Shaping a minibinder against a Pacificimonas nuclease

The target is a putative pre-16S rRNA nuclease from Pacificimonas.

Target sequence: MTPEQFRARLPDRGILCGLDFGTKRIGMAFSDSDWQFAGPDSVLKRTKQTADFAVLSERLVMRQAKGIVLGMPLNMDGSGGPAAQRVRAFGRALEAAFPLPVMLWDERLTSEAAQEAMAEAGVPRARWPEKIDAHAAALILRGAMEALTRSPPMV

Starting binder: MPDELDRLFRAVIRYLREKGYHAAAEELEKLLRIYRRYKARGDDSYDRIFAEQLDFFIWLYILNQ

The predicted pose of the binder on its target:
């Protein structure tokens, strides 16, 4: 689904959910309803898809989310690997399970800001806490939100 | 009066400026302005998300130094 198609299925305002899908964990983030910011919410430790979707459903309902942005892990050359295929499968499962539009978002388009922050701080990746997955989801969501609007949501 | 999250934002921003992390300080200043707009509306529904974002900056720039 393109950003234009995704935007067309959303109300004028509303909370978006960002997801960083991994082999062991799912990072979750939410926007505010006015699209002024996106921030980390939590990390879900994966078990079975049915149980994972029950947790996701609870969070989506609690926030009254209107759409889902799912990070797409592409190689730096733009190719997809096994991780990208798992994300595509997960995206199809989300669309089947929830009455919400789902947009896949290229994580390379988002990681520039994160790379600048990490470079500024000098933090090796091996020291990143488990909570980093929720922050990654927030960065994914912020990048998608910027693309969905030509002007920042704070206007 | 005592808004603990607002006070913590300001302390972290001051630290980042003193250490020369100007881009990070500017990002937190923007976030603090948004937070204050919600507080002025009496809306605390996003407070946890603001706190988690601030906690990430503390971990990244202060604790991991």
């Amino acid at each position: 689904m393109t950003p234009e198609q995704f935007r067309a299925r959303l109300p004028d305002r509303g909370i978006l959910c960002g997801l960083d899908f991994g082999t062991k964990r799912i990072g979750m983030a939410f926007s505010d309803s006015d699209w002024q910011f996106a921030g980390p919410d939590s990390v879900l430790k994966r078990t079975k898809q049915t149980a994972d979707f029950a947790v996701l459903s609870e969070r989506l309902v609690m926030r009254q989310a209107k759409g889902i942005v799912l990070g797409m892990p592409l190689n730096m050359d733009g190719s997809g690997g096994p991780a990208a295929q798992r994300v595509r499968a997960f995206g199809r499962a989300l669309e089947a399970a929830f009455p919400l539009p789902v947009m896949l978002w290229d994580e390379r388009l988002t990681s520039e800001a994160a790379q600048e922050a990490m470079a500024e701080a000098g933090v090796p990746r091996a020291r990143w806490p488990e909570k980093i997955d929720a922050h990654a989801a927030a960065l994914i969501l912020r990048g998608a939100m910027e693309a969905l609007t030509r002007s920042p949501p704070m206007v | 009066m005592p808004d603990e999250l607002d006070r913590l934002f300001r302390a972290v921003i001051r630290y980042l400026r003193e250490k020369g992390y100007h881009a990070a300080a500017e990002e937190l200043e923007k976030l603090l302005r948004i937070y204050r707009r919600y507080k002025a509306r009496g809306d605390d529904s996003y407070d946890r998300i603001f706190a988690e974002q601030l906690d990430f900056f503390i971990w990244l720039y202060i604790l991991n130094q």

All structures and binding effects here are predictions from computer models, not measurements.

The first round puts tryptophan in place of Leu60, which sits on the binder's third helix and rests against target Ala121 and Val123. With this swap, affinity will probably increase, and the variant becomes the current lead. Trp60 keeps Val123, reaches target Met118, Trp128, Pro129 and Ile132, and hydrogen-bonds to the Met118 backbone. The larger ring likely fills a hydrophobic hollow that leucine only skirts.

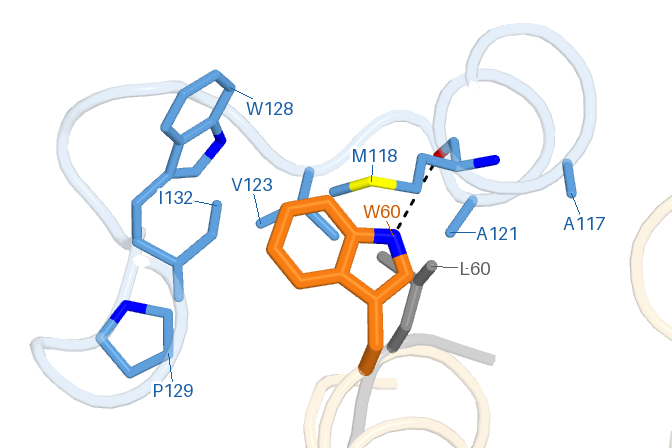
Tryptophan in place of Leu60 near target Met118, Val123 and Trp128, with the old side chain gray, the new one orange and target residues blue. The close-ups each come from a single predicted structure, whose polar contacts are dashed; the text follows the consensus of the predictions, so the two can differ.

Next comes threonine in place of neighboring Tyr61, which lies against target Ala117 and Ala121 and hydrogen-bonds to the backbone of Ala117 and Met118. For binding, this is predicted to be strongly detrimental. Thr61 makes no lasting contact, probably because it is too short to reach.

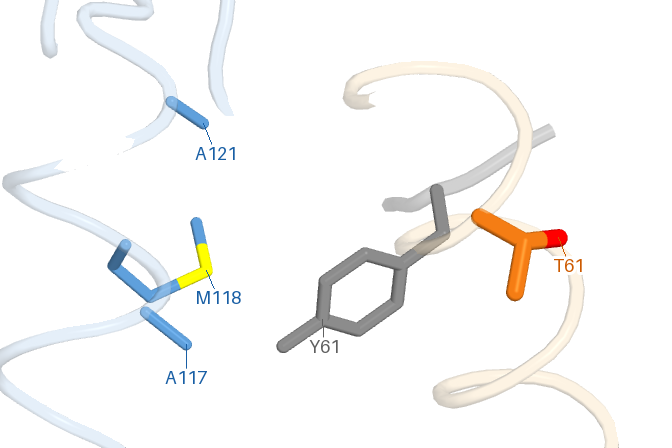
Threonine in place of Tyr61, with target Ala117, Met118 and Ala121.

Round three pairs threonine in place of Leu31, on the second helix, with valine in place of Ile49, on the third. Both original residues touch target Phe37, and Ile49 also meets Gly39 and Arg63. Swapping in the pair is expected to leave a weaker binder. Both still touch Phe37, but Val49 loses Arg63. Smaller side chains may cover this patch less well, though neither swap can be blamed alone.

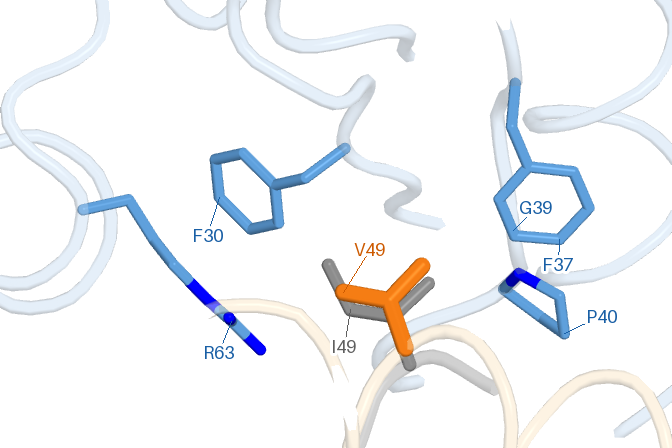
Valine in place of Ile49, with target Phe37, Gly39 and Arg63.

Round four tries asparagine in place of Tyr21 and leucine in place of Glu27. The loop tyrosine leans on target Glu120 and Ala121, while the second-helix glutamate grazes Ala113, Ala114, Ala117 and Arg142. On a quick pass, the pair seems to hurt predicted binding badly. No reliable bound arrangement emerges, so the cause is uncertain; the lost ring and the lost charge are both candidates.

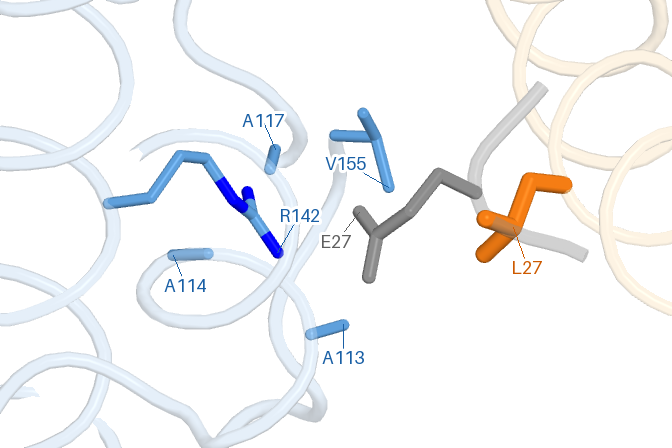
Leucine in place of Glu27, with target Ala113, Ala114, Ala117 and Arg142.

Methionine in place of Phe56 follows, altering a third-helix ring that nestles against target Met118, Lys131, Ile132 and His135. The predicted outcome for target engagement is a large loss. Met56 loses Met118, the binder shifts, and its residues 21 to 23 give up contacts too. A rigid, flat ring probably seats the helix better than a flexible chain.

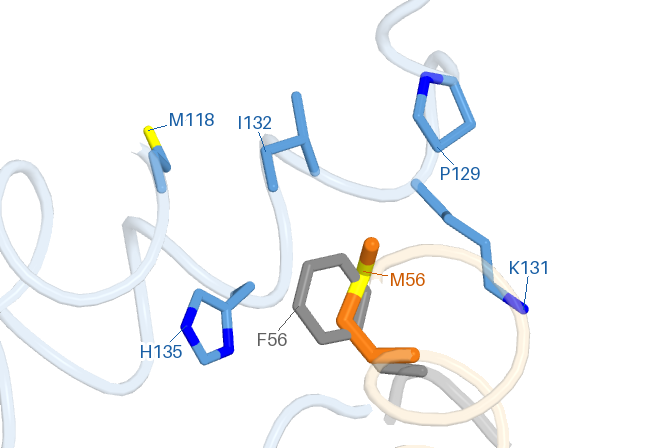
Methionine in place of Phe56, with target Met118, Lys131, Ile132 and His135.

Round six puts leucine in place of Tyr61, the ring that packs against and hydrogen-bonds to the target helix around Ala117. In that event, affinity will probably fall sharply. Leu61 finds no stable partner, which suggests that hydrophobic bulk cannot stand in for tyrosine's reach and hydroxyl.

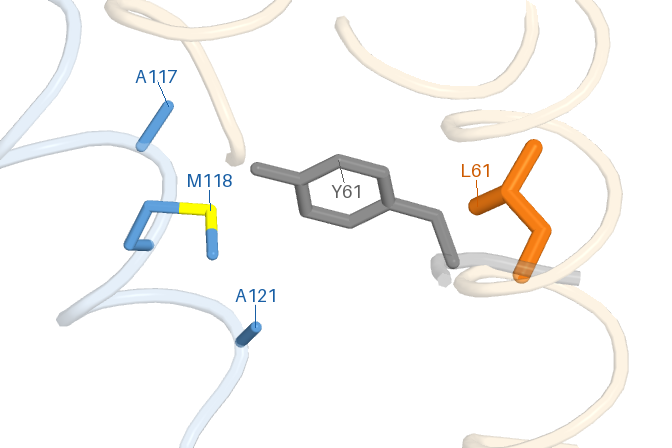
Leucine in place of Tyr61, with target Ala117, Met118 and Ala121.

Next is arginine in place of Tyr38, a second-helix residue that both rests on and hydrogen-bonds to target Asp32. For binding, the swap is computed to be highly detrimental. The complex cannot be modelled with confidence. Although arginine might seem a natural partner for aspartate, the ring's shape may matter more than charge here.

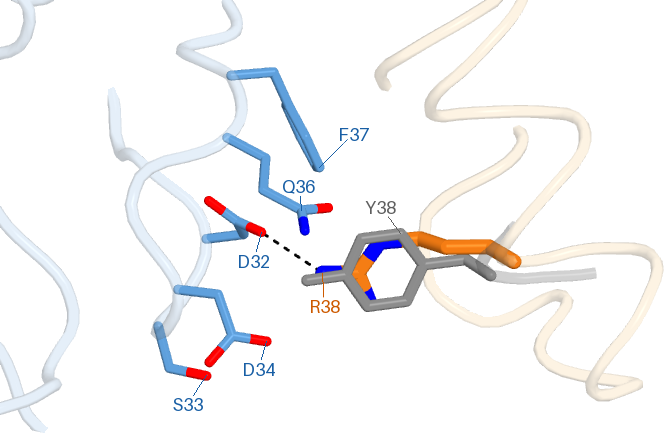
Arginine in place of Tyr38, with target Asp32, Asp34 and Phe37.

Round eight places tyrosine at His22, where the second helix begins and a backbone hydrogen bond links it to target Glu120. Swapping in tyrosine should leave about as good a binder, and the current lead stays. The bond survives, as one might expect of a contact that does not use the side chain.

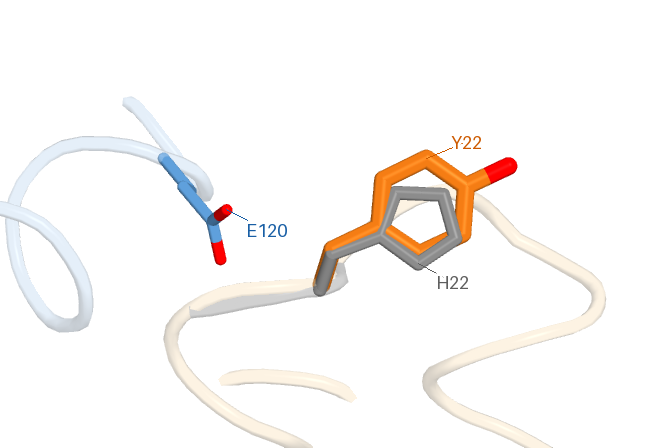
Tyrosine in place of His22, with target Glu120.

Further along that helix come aspartate in place of Ala24, whose backbone bonds to target Glu120, and asparagine in place of Glu27, which brushes Arg142 and nearby target alanines. At first pass, these seem very damaging to predicted binding. No trustworthy docked structure results. Aspartate could repel Glu120 and asparagine forfeits any attraction to Arg142, but their effects cannot be separated.

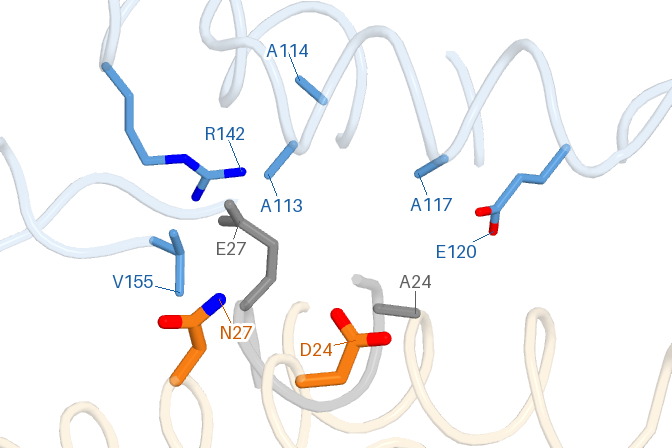
Aspartate in place of Ala24 and asparagine in place of Glu27, with target Ala117, Glu120 and Arg142.

Round ten changes the third helix, with glutamate in place of Gln53 and serine in place of Asn64. Gln53 rests on target Pro40 and hydrogen-bonds to His135 and Arg142; Asn64 touches Val123. The modelled outcome for engagement is a loss. Glu53 gains a salt bridge to Arg142, while Ser64 trades Val123 for a backbone bond to target Arg127. These new links evidently do not pay for the combined change.

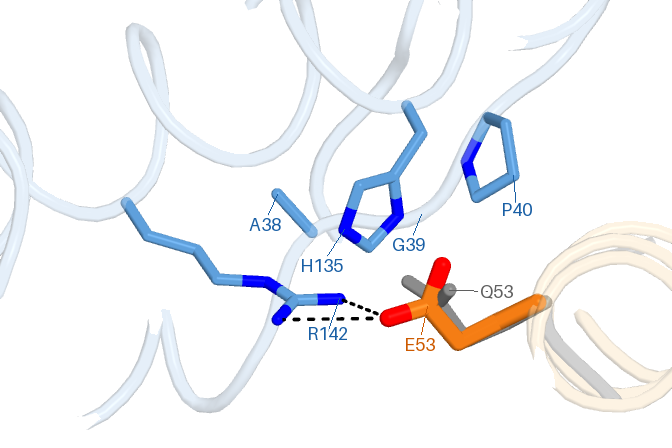
Glutamate in place of Gln53, with target Pro40, His135 and Arg142.

Round eleven tries valine in place of Ser45, a loop residue whose backbone bonds to target Arg63. Given this swap, affinity will probably decrease. That bond persists, but binder Arg41 loses its salt bridge to target Asp34, perhaps because branched valine nudges the loop.

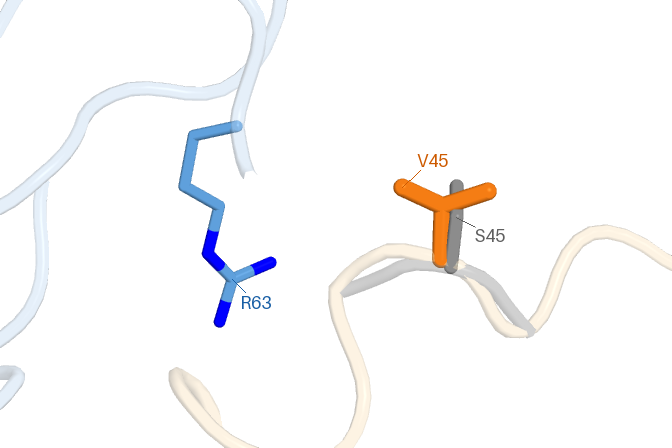
Valine in place of Ser45, with target Arg63.

Glutamate in place of Gln53 now appears alone, again facing target Pro40, His135 and Arg142. For binding, it is predicted to be detrimental by itself. The Arg142 salt bridge forms again, but binder Ser45 loses target Arg63 and binder Phe56 loses target Lys131. Stripping water from a charged group may cost more than the bridge returns.

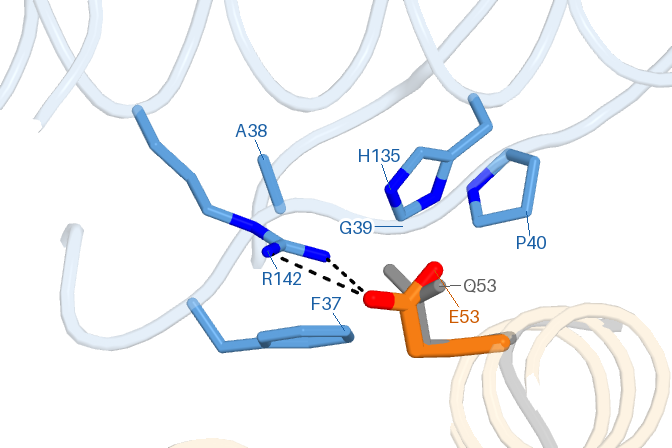
Glutamate in place of Gln53, with target Phe37, Pro40, His135 and Arg142.

Then comes phenylalanine in place of Ile49, which sits against target Phe37, Gly39 and Arg63. Swapping in the ring is expected to leave a far weaker binder. The model offers no convincing placement, possibly because the ring is too bulky for this spot on the target's strands.

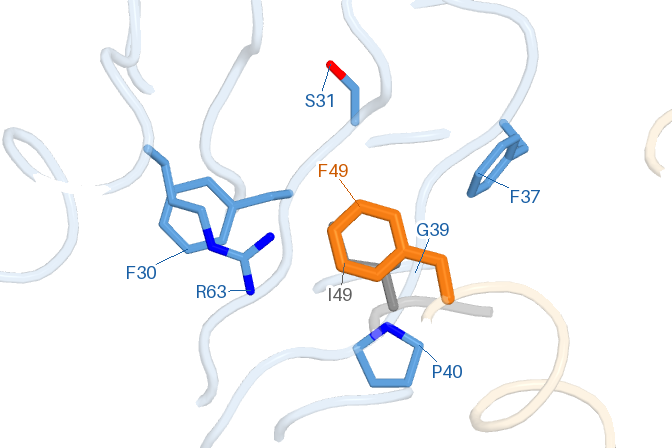
Phenylalanine in place of Ile49, with target Phe30, Phe37, Gly39 and Arg63.

Round fourteen combines methionine in place of Arg41, the second-helix partner of target Asp34, with tyrosine in place of Phe50, which meets target Phe37 from the third helix. A quick pass suggests the pair severely hurts predicted binding. The binder has no dependable position on the target. Removing the salt bridge or adding a hydroxyl to a greasy contact could each be responsible.

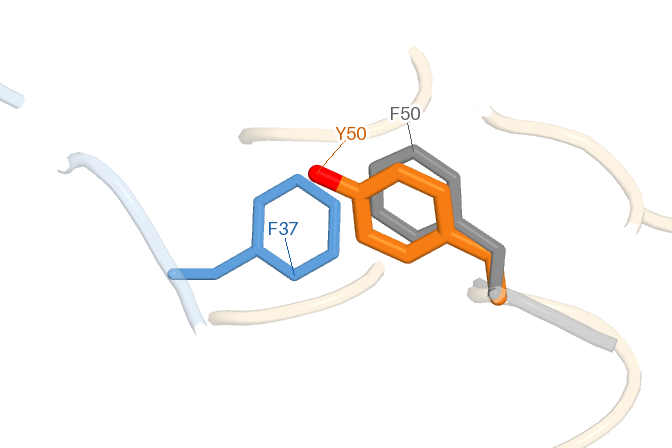
Tyrosine in place of Phe50 near target Phe37, with the variant overlaid on the earlier design's pose.

Round fifteen puts leucine in place of both Ala23 and Ile49. On the second helix, Ala23 touches target Ala117 and Glu120; Ile49 touches Phe37, Gly39 and Arg63. The predicted outcome for engagement is an improvement, and both swaps join Trp60 in the current lead. The leucines keep those contacts, with Leu23 adding target Glu116 and Leu49 adding Phe30 and Asp41. Binder Glu27 also forms a salt bridge with target Arg142. Fuller packing is the likely reason, though the credit cannot be divided.

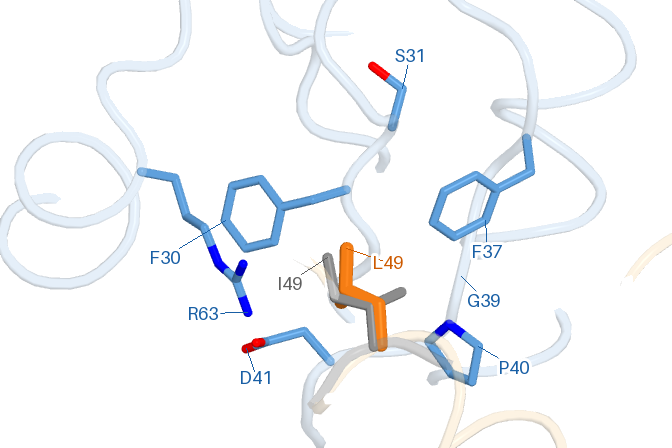
Leucine in place of Ile49, with target Phe30, Phe37, Gly39, Asp41 and Arg63.

Next is histidine in place of Gln53, which now rests on target Pro40 and hydrogen-bonds to His135. With this swap, affinity will probably stay about level, so the current lead is kept. His53 packs against both residues, which may offset the lost hydrogen bond without introducing glutamate's negative charge.

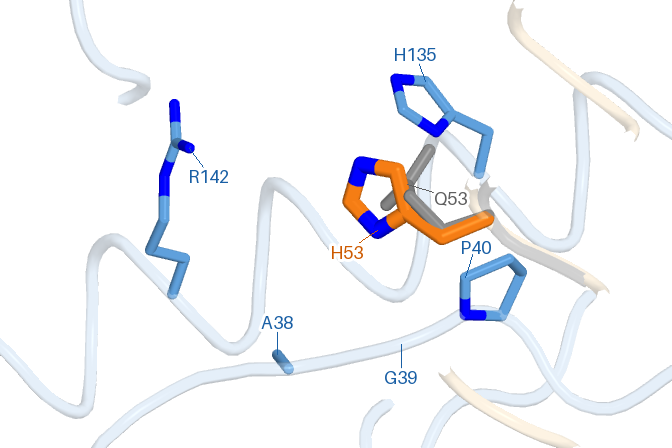
Histidine in place of Gln53, with target Pro40 and His135.

Round seventeen tries methionine in place of Tyr61, still lying on target Ala117 and Ala121 and bonded to the nearby backbone. For binding, this is expected to be very detrimental. Met61 holds no consistent contact, and binder Trp60 loses its bond to target Met118. Like threonine and leucine, methionine cannot present a hydroxyl at the tip of a rigid ring, which probably explains their shared result.

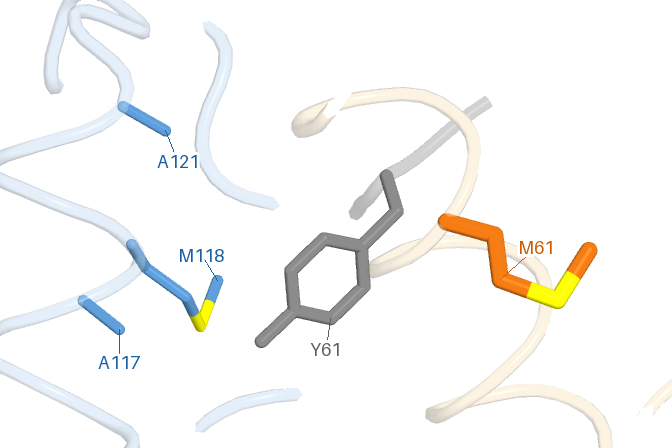
Methionine in place of Tyr61, with target Ala117, Met118 and Ala121.

Round eighteen puts methionine in place of Gln65, the binder's tail residue, which only skims target Ala121 and Arg127. Swapping it in should leave a roughly equal binder, and it is not carried forward. Met65 merely brushes Arg127, so this position likely contributes little.

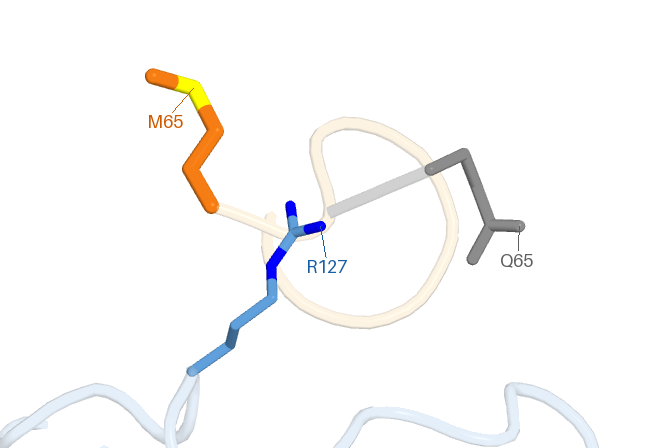
Methionine in place of Gln65 near target Arg127, with the old binder overlaid on the new pose.

The best design overall comes from round fifteen and carries Leu23, Leu49 and Trp60. It is predicted to bind far better than the starting design, with a confidently modelled interface.

Final binder: MPDELDRLFRAVIRYLREKGYHLAAEELEKLLRIYRRYKARGDDSYDRLFAEQLDFFIWWYILNQ

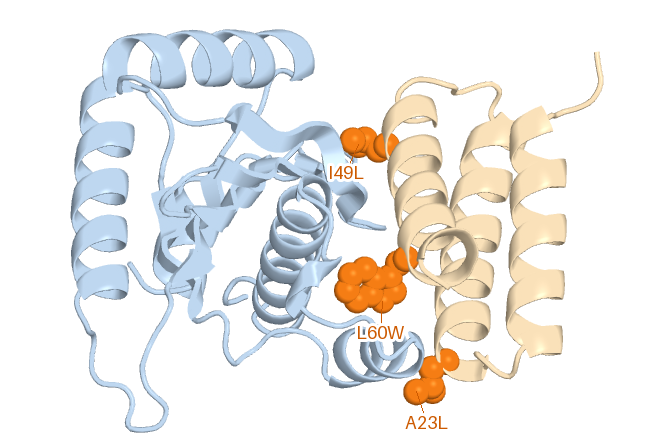
The whole final complex, with the target pale blue, the binder pale orange and side chains that differ from the start as orange spheres.

The predictions favor an aromatic cluster on the binder's third helix: Phe56 against target Met118 and His135, Trp60 among Met118, Val123, Trp128 and Ile132, and Tyr61 bonded to the backbone at Ala117 and Met118. They also favor hydrophobic cover around target Phe37 from binder Leu31, Leu49 and Phe50, with Tyr38 meeting target Asp32. Leu23 and Leu49 are supported as a pair. Binder Arg41 and Glu27 supply salt bridges to target Asp34 and Arg142, though neither is changed in isolation.

Binder position 53 prefers glutamine or histidine, while positions 22 and 65 tolerate the swaps tried. The models argue against trading the rings at binder positions 38, 56 and 61 for nonaromatic side chains, and against valine at 45, phenylalanine at 49 or glutamate at 53.